The target is phosphoglycolate phosphatase from the Bacillus cereus group, possibly a single domain of it.

Target sequence: MPQTKYRYAATSSRKTWLDLTKCAVIGDRWTDIVAGATVHATTILVRTGAGYDALHTYRDKWAHIEPNYIAENFEDATNWVLNQL

Starting antibody Fv, with heavy and light chains each numbered sequentially: VH: DVQLQESGPSLVKPSQTLSLTCSVTGDSVSSDIWSWIRKFPGNRLEYMGYVNSDGIIYYNPSLKSRISITRDTSKNQYYLDLNSVTTEDTATYYCANLQSGYWGQGTLVTVSA VL: DIVLTQSPATLSVTPGNSVSLSCRASQSVQNLLHWYQQKSHESPRLLIKYASTLDSGIPSRFRGRGRGTRFRLSINSVETEDFGMYFCQQDYRTPITFGGGTKLEIK

Predicted complex (target, then binder):
Amino acid sequence: MPQTKYRYAATSSRKTWLDLTKCAVIGDRWTDIVAGATVHATTILVRTGAGYDALHTYRDKWAHIEPNYIAENFEDATNWVLNQL
Amino acid sequence: DVQLQESGPSLVKPSQTLSLTCSVTGDSVSSDIWSWIRKFPGNRLEYMGYVNSDGIIYYNPSLKSRISITRDTSKNQYYLDLNSVTTEDTATYYCANLQSGYWGQGTLVTVSA
Amino acid sequence: DIVLTQSPATLSVTPGNSVSLSCRASQSVQNLLHWYQQKSHESPRLLIKYASTLDSGIPSRFRGRGRGTRFRLSINSVETEDFGMYFCQQDYRTPITFGGGTKLEIK
């Protein structure tokens, strides 16, 4: 059974084609989650850094968006993504 | 290790302002999120609010008209003011960092004439 | 507000037996459900974070599970030091809320 790869968007300086619906966005800011949700990527909010603020102080700015997973840290986030393959 | 310690009066009269201080050691109040929680008689916990690393404040809407949370980064302290108290504000007040799970020992504040 | 409903309110157990405590959320909190223990005259102590992760120093007889709206805390072979109050807490949606608690007491 082939593994579904998760990818992040490449920079404009490279000729890379991505299926963003098969990508994961891992970030600690609500703007990262909005960006991922807009392109229907899998979204993971990390609670380290600004992530707690995203869920509480800034929740109203992205109230209609639900992340797919909320991780304690980046290690938890990457482990979760790998377990979804 | 992070330690938090509440201080302030144990008795406050109705209609006055309840004022508490949380002293933090082992971490900076200018980093992370620092909360106030209270526990009523009968074991009901209520989240009151926090100050975040940028100094931005969140208040529980149920308290928004009466609550003020501030901080003093030079003293590594943050504060709770609760205005116009009634006997229903009698509770044990905790300061806490909920992300790390560290809580102060708690201070009982009784509101009574 | 997200309401957390804990059951039972009181659970009587003989040391050595195992128990399971329930926490039900009024709407999904994903995995942002944490468990605290509070003994008399002590501050709450974090046991389980993110539904299933033991906090540092917590004995392995404690186990958390669940996601979404239904969560359980299990204690295998209850010890006398385990008696006290247990609270669930969510920080998925503002305001942060706590459950009403389960008192674990000696039978």
């Amino acid at each position: 059974m082939p593994q579904t790869k998760y990818r992040y968007a490449a920079t404009s300086s490279r000729k890379t084609w991505l299926d963003l619906t098969k990508c994961a966005v891992i970030g600690d800011r609500w703007t990262d989650i909005v960006a991922g949700a807009t392109v229907h990527a899998t979204t993971i909010l990390v609670r380290t850094g600004a992530g707690y603020d995203a869920l509480h102080t800034y929740r109203d700015k992205w109230a209609h968006i639900e992340p797919n997973y909320i991780a304690e840290n980046f290690e938890d986030a990457t482990n979760w993504v790998l377990n979804q393959l | 290790d992070v330690q938090l310690q509440e201080s302030g009066p144990s008795l406050v009269k109705p209609s006055q302002t309840l004022s508490l201080t949380c002293s933090v050691t082992g971490d900076s109040v200018s980093s992370d999120i620092w909360s106030w929680i209270r526990k009523f008689p009968g074991n009901r916990l209520e989240y009151m609010g926090y100050v975040n690393s940028d100094g931005i404040i969140y208040y529980n809407p149920s308290l928004k008209s009466r609550i003020s949370i501030t901080r003093d980064t030079s003293k590594n302290q943050y504060y709770l003011d609760l205005n116009s108290v009634t006997t229903e504000d009698t509770a044990t007040y905790y300061c806490a960092n909920l992300q790390s799970g560290y809580w102060g020992q708690g201070t009982l504040v009784t509101v009574s004439a | 507000d997200i309401v957390l409903t804990q059951s039972p309110a009181t659970l009587s157990v003989t040391p050595g037996n195992s128990v399971s405590l329930s926490c039900r959320a009024s709407q999904s909190v994903q995995n942002l459900l944490h468990w605290y223990q509070q003994k008399s005259h002590e501050s709450p102590r974090l046991l389980i974070k993110y539904a299933s992760t033991l906090d540092s120093g917590i004995p392995s007889r404690f186990r958390g599970r669940g996601r979404g709206t239904r969560f359980r805390l299990s204690i295998n072979s209850v010890e006398t030091e385990d008696f006290g109050m247990y609270f669930c807490q969510q920080d998925y949606r503002t305001p942060i809320t706590f459950g009403g608690g389960t008192k674990l007491e000696i039978k």

All structures and effects on binding described here are computed estimates that no experiment has tested.

Heavy L98, in CDR-H3, only grazes target Y52. Is the heavy L98Y mutant predicted to hold onto the target as well as the starting design?

Prediction: Yes, about as well. The new ring packs against target Y52, while hydrogen bonds elsewhere are both gained and lost. These shifts may cancel out, and the starting design remains the running best.

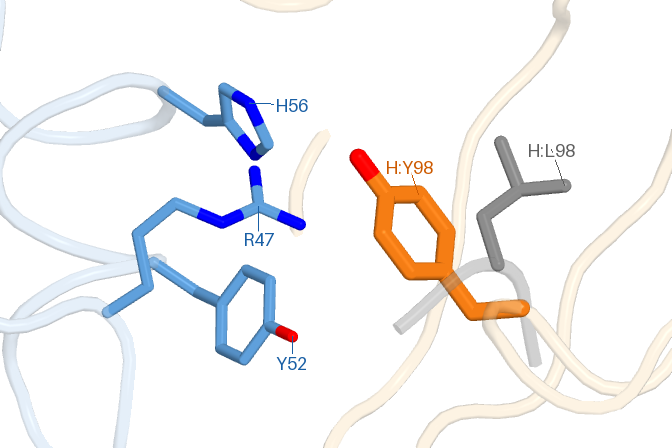
Heavy L98Y near target R47, Y52 and H56, with the old side chain gray, the new one orange and target residues blue. The close-ups each come from a single predicted structure, whose polar contacts are dashed; the text follows the consensus of the predictions, so the two can differ.

Light Y50, in CDR-L2, rests against target R47 and E72. Assume light Y50M is introduced. Is binding predicted to drop?

Prediction: No, it stays about level. Methionine lies against the same two residues, and light T94 picks up contact with target H56. The aromatic ring seems dispensable here, but the change brings no advantage and is not kept.

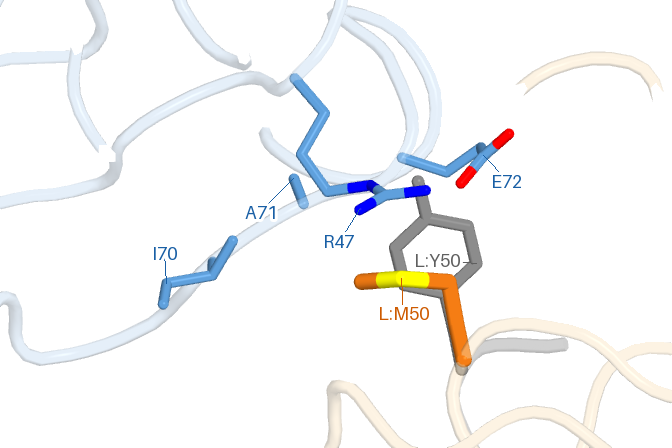
Light Y50M with target R47, I70, A71 and E72.

Heavy I33, in CDR-H1, packs against Y52 in a target helix. Suppose a colleague expects heavy I33W to bind more poorly than the running best. Would you agree?

Prediction: No, binding is comparable. Tryptophan keeps the contact with target Y52 and also reaches G49. There appears to be room for a large ring but little reward for it, so isoleucine stays.

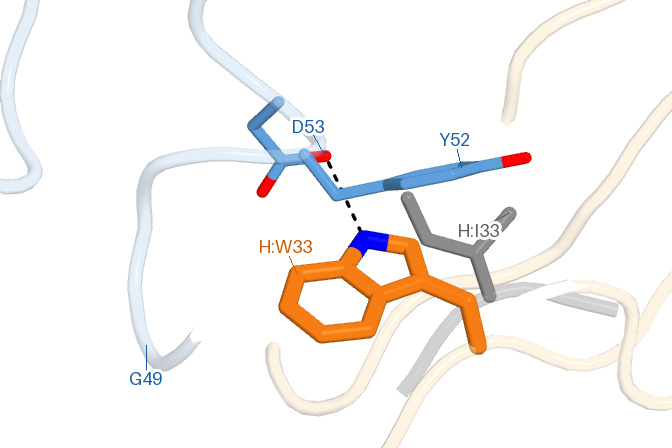
Heavy I33W beside target G49, Y52 and D53.

Return to light Y50, which lies against the oppositely charged target residues R47 and E72. Might light Y50D be expected to bind more poorly?

Prediction: No, it should bind better. The aspartate forms a salt bridge with target R47, while light D91 gives up its own bridge to that arginine. Heavy I56, I57 and Y58 also gain contacts along the target helix. The new charge pairing and this adjustment probably outweigh the cost of placing an acid near target E72. Light Y50D is carried forward as the running best.

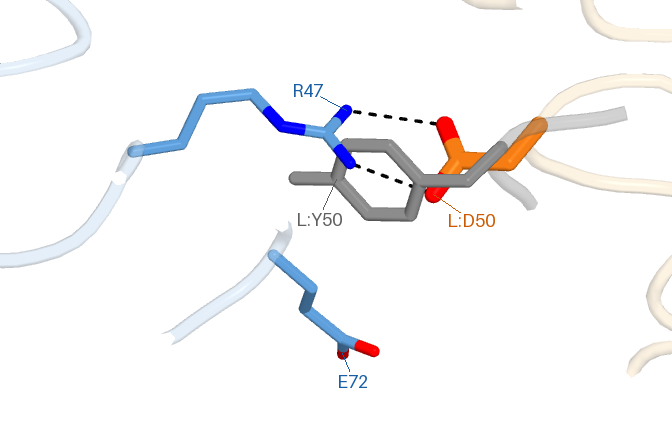
Light Y50D with target R47 and E72.

In this new background, heavy I33 still leans on target Y52. Can you tell whether heavy I33L compromises predicted binding?

Prediction: No, binding is essentially intact. Leucine packs on the same tyrosine, and light T94 gains contact with target R59. Where the hydrophobic side chain branches seems to matter little, and the running best stands.

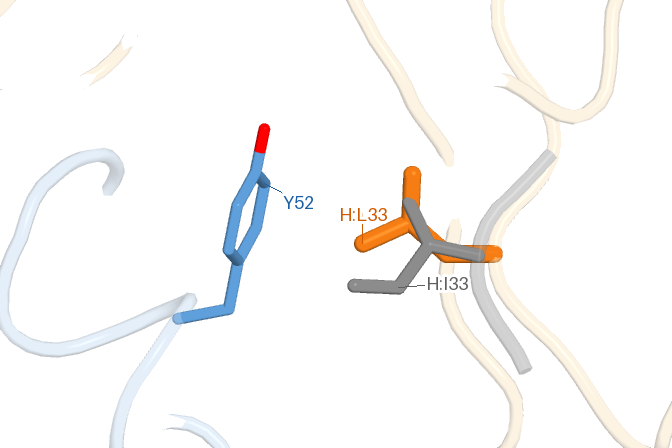
Heavy I33L against target Y52.

Light D50 pairs with target R47 and sits close to the like charge of E72. Is light D50T predicted to hold on as well as the running best?

Prediction: No, it holds on less well. Threonine hardly reaches either residue. Light D91 recovers its salt bridge with target R47, but that does not make up the loss. Since tyrosine, methionine and threonine all fall short of aspartate, a negative charge at this particular position is the likely advantage. Light D50 is retained.

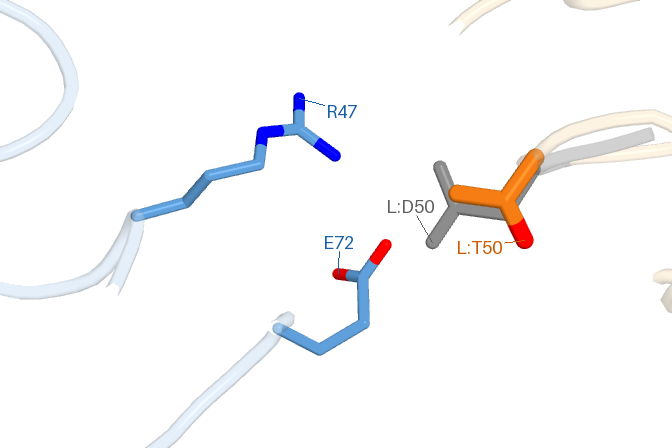
Light D50T near target R47 and E72.

Heavy I57, in CDR-H2, hydrogen-bonds to target T57 through its backbone. If heavy I57L is introduced, is binding predicted to fall?

Prediction: No, it remains about the same. The backbone bond survives, and light Y92 adds packing against target E66. A contact made by the main chain plausibly depends little on which side chain is attached. The change is set aside.

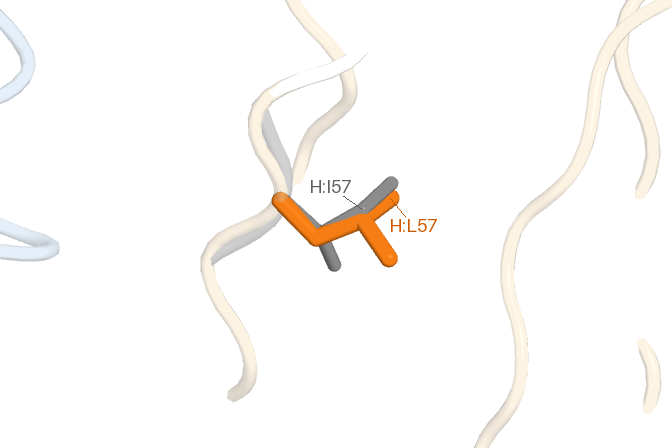
Heavy I57L, with no target residue near enough to be drawn.

Consider heavy I33 and its contact with target Y52 again. Is it true, as a colleague might predict, that heavy I33F binds more poorly?

Prediction: No, the two are comparable. Phenylalanine touches target D53 as well as Y52, and light Y92 packs against target E66. Isoleucine, leucine, tryptophan and phenylalanine all fare alike, suggesting that covering the tyrosine is enough and extra bulk adds little. Heavy I33 stays.

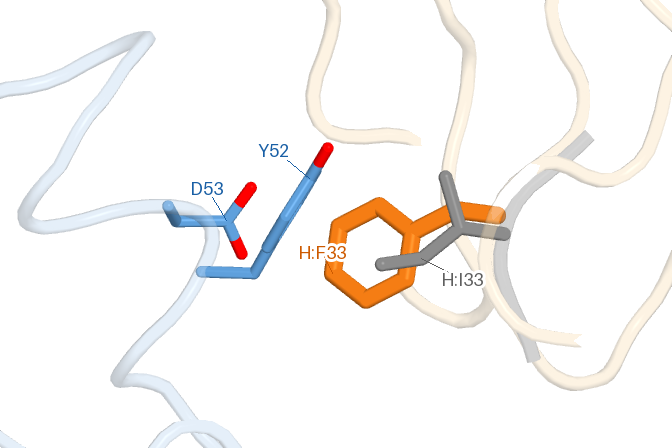
Heavy I33F beside target Y52 and D53.

Light R93, in CDR-L3, forms a salt bridge with target E66 and a hydrogen bond to the backbone of A63, while sitting near the positive charge of target R59. Might light R93D be expected to bind more poorly?

Prediction: Yes, far more poorly. The mutant cannot be placed on the target with confidence, so there are no new contacts to read. Aspartate might have suited target R59, but it probably loses both of arginine's bonds to the loop and brings a negative charge toward E66. The arginine is kept.

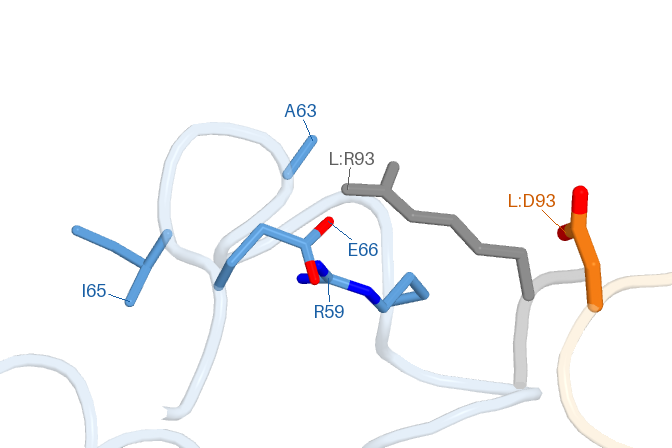
Light R93D with target R59, A63, I65 and E66.

Light L32, in CDR-L1, packs against target R47 and against I70, which lies in a strand. Does light L32D compromise predicted binding?

Prediction: Yes, severely, and no reliable bound arrangement emerges. A nearby arginine is apparently not reason enough to introduce an acid. Aspartate would probably give up the hydrophobic contact with target I70 and pay to shed its surrounding water. The running best is unchanged.

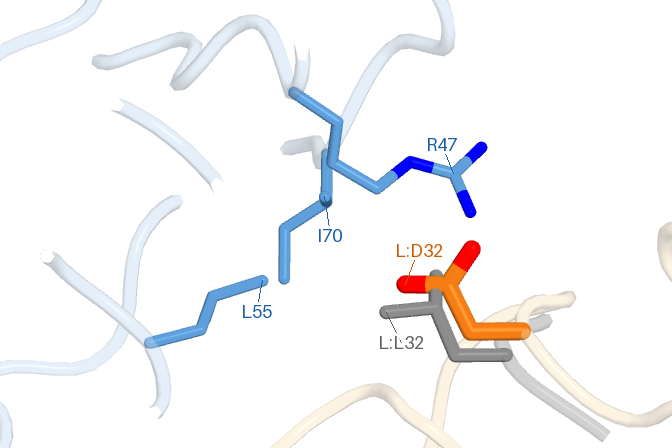
Light L32D laid onto the earlier design's pose, with target R47, L55 and I70.

Heavy I57 offers its backbone hydrogen bond to target T57. Should heavy I57T be expected to hold onto the target as well as before?

Prediction: Yes, about equally well. The bond persists, heavy I56 loses contact with target D53, and light Y92 gains contact with target E66. A small polar residue serves as well as either hydrophobic one, which fits a mainly backbone role. This change is not adopted.

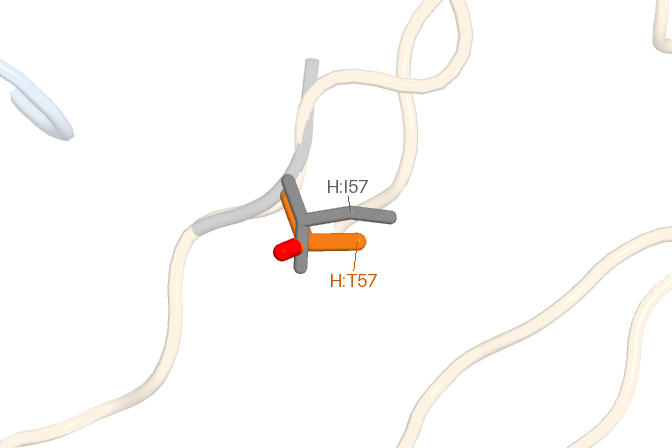
Heavy I57T, with no target residue within drawing range.

Go back to light L32, set against target R47 and I70, and assume light L32Y. Is binding predicted to drop?

Prediction: Yes, sharply. Again the modeling settles on no trustworthy pose. Tyrosine may be too bulky for the space, whereas aspartate is probably too polar. Together they suggest a snug site for a medium-sized hydrophobic side chain, and leucine stays.

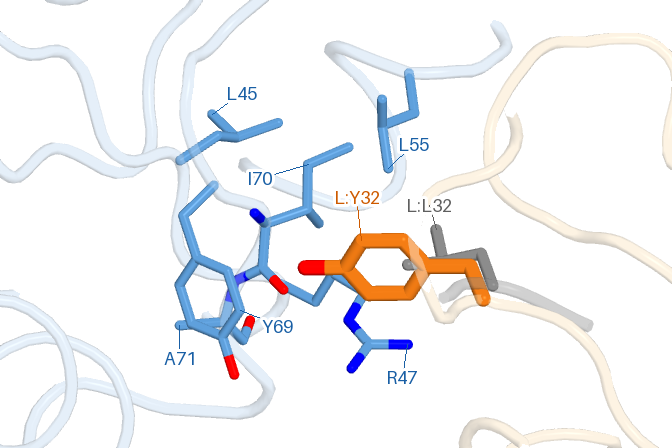
Light L32Y laid onto the earlier design's pose, among target L45, R47, L55, Y69, I70 and A71.

Heavy N52, in CDR-H2, hydrogen-bonds to target D53. A colleague expects heavy N52Y to bind more poorly than the running best. What is your opinion?

Prediction: Your colleague is right. Tyrosine packs on target D53 and hydrogen-bonds to the backbone of G49 instead. Heavy D54 now lies near the like charge of target D53, and light D91 loses its hydrogen bond and packing with target Y52. Although heavy I56 and Q99 gain contacts, the large ring seems a poor trade for the compact amide's direct bond. Asparagine is retained.

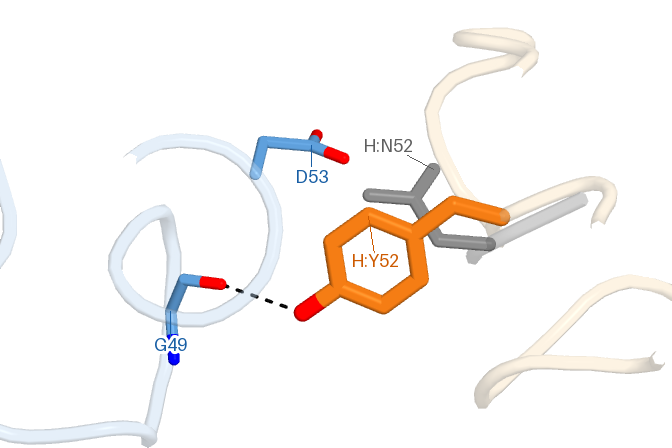
Heavy N52Y with target G49 and D53.

Heavy Y58, also in CDR-H2, packs against target H56. Might heavy Y58S be expected to weaken binding?

Prediction: No, binding should be similar. Serine scarcely touches target H56 or T57, and heavy I56 and I57 lose their contacts with target D53 and T57. However, light T94 now meets target H56 and heavy Q99 meets target Y52, which may compensate. The running best stays as it is.

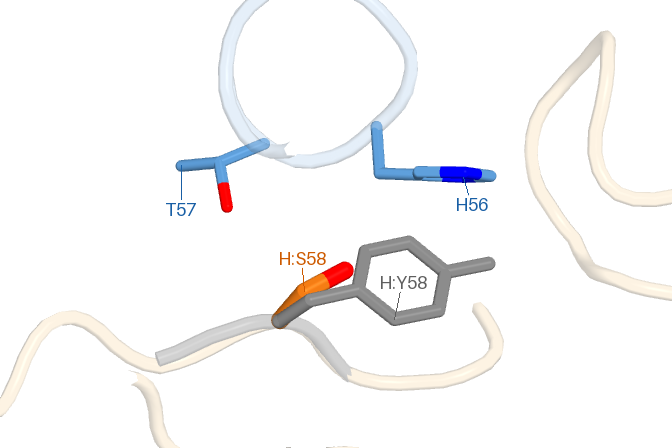
Heavy Y58S near target H56 and T57.

Heavy Y50, in CDR-H2, packs against target Y52 and H56 and hydrogen-bonds to target D53 and T57. Can you tell whether heavy Y50M compromises predicted binding?

Prediction: It doesn't; it strengthens it. Methionine gives up those hydrogen bonds and packs against target H56 and T57. Heavy I33 gains packing on target D53, and heavy N52 on D53 and T57, while heavy I56, I57 and Y58 each lose a contact. The slimmer, flexible side chain may let its neighbors settle against the helix, though the contacts alone do not fully explain the gain. Heavy Y50M is carried forward.

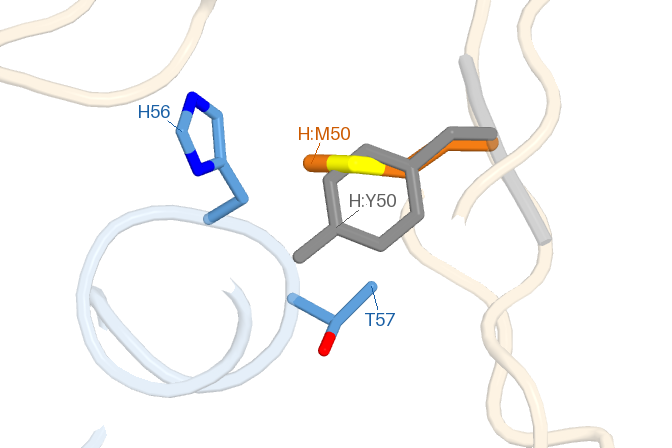
Heavy Y50M with target H56 and T57, the old binder laid onto the new pose.

The best design overall is light Y50D + heavy Y50M. It is predicted to bind far better than the starting design, and its modeled interface is moderately confident.

Final sequence: VH: DVQLQESGPSLVKPSQTLSLTCSVTGDSVSSDIWSWIRKFPGNRLEYMGMVNSDGIIYYNPSLKSRISITRDTSKNQYYLDLNSVTTEDTATYYCANLQSGYWGQGTLVTVSA VL: DIVLTQSPATLSVTPGNSVSLSCRASQSVQNLLHWYQQKSHESPRLLIKDASTLDSGIPSRFRGRGRGTRFRLSINSVETEDFGMYFCQQDYRTPITFGGGTKLEIK

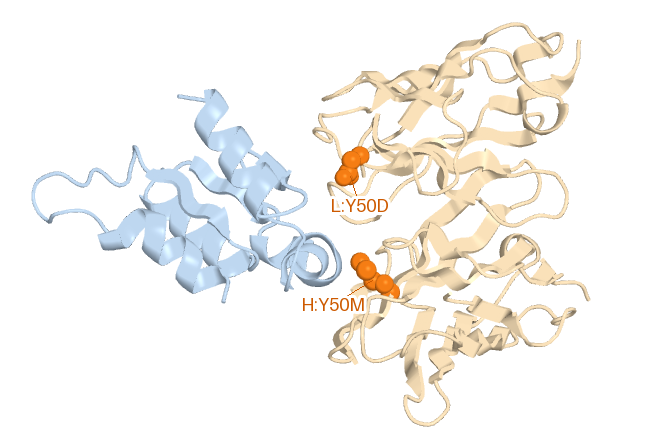
The whole final complex, with the target pale blue, the binder pale orange and the side chains that differ from the start as orange spheres.

So what does this target want from a binder? On the light chain, the predictions favor matched charges around a hydrophobic contact: aspartate at light 50 for target R47, arginine at light 93 for target E66 and the A63 backbone, and leucine at light 32, which in the final model packs on target L55 and I70. Light Q30, D91, Y92 and T94 add contacts with the helix and the following loop and strand, but their importance is untested.

Along the target helix, the predictions favor flexible methionine at heavy 50 against H56 and T57, and a compact hydrogen-bonding asparagine at heavy 52 for D53. Heavy 33 covers target Y52 about equally well with any of the hydrophobic residues tried, and heavy 57, 58 and 98 tolerate their changes without benefit.

The predictions argue most strongly against an acid at light 93 and an acid or bulky ring at light 32. They also discourage giving up the charge at light 50 or placing tyrosine at heavy 52.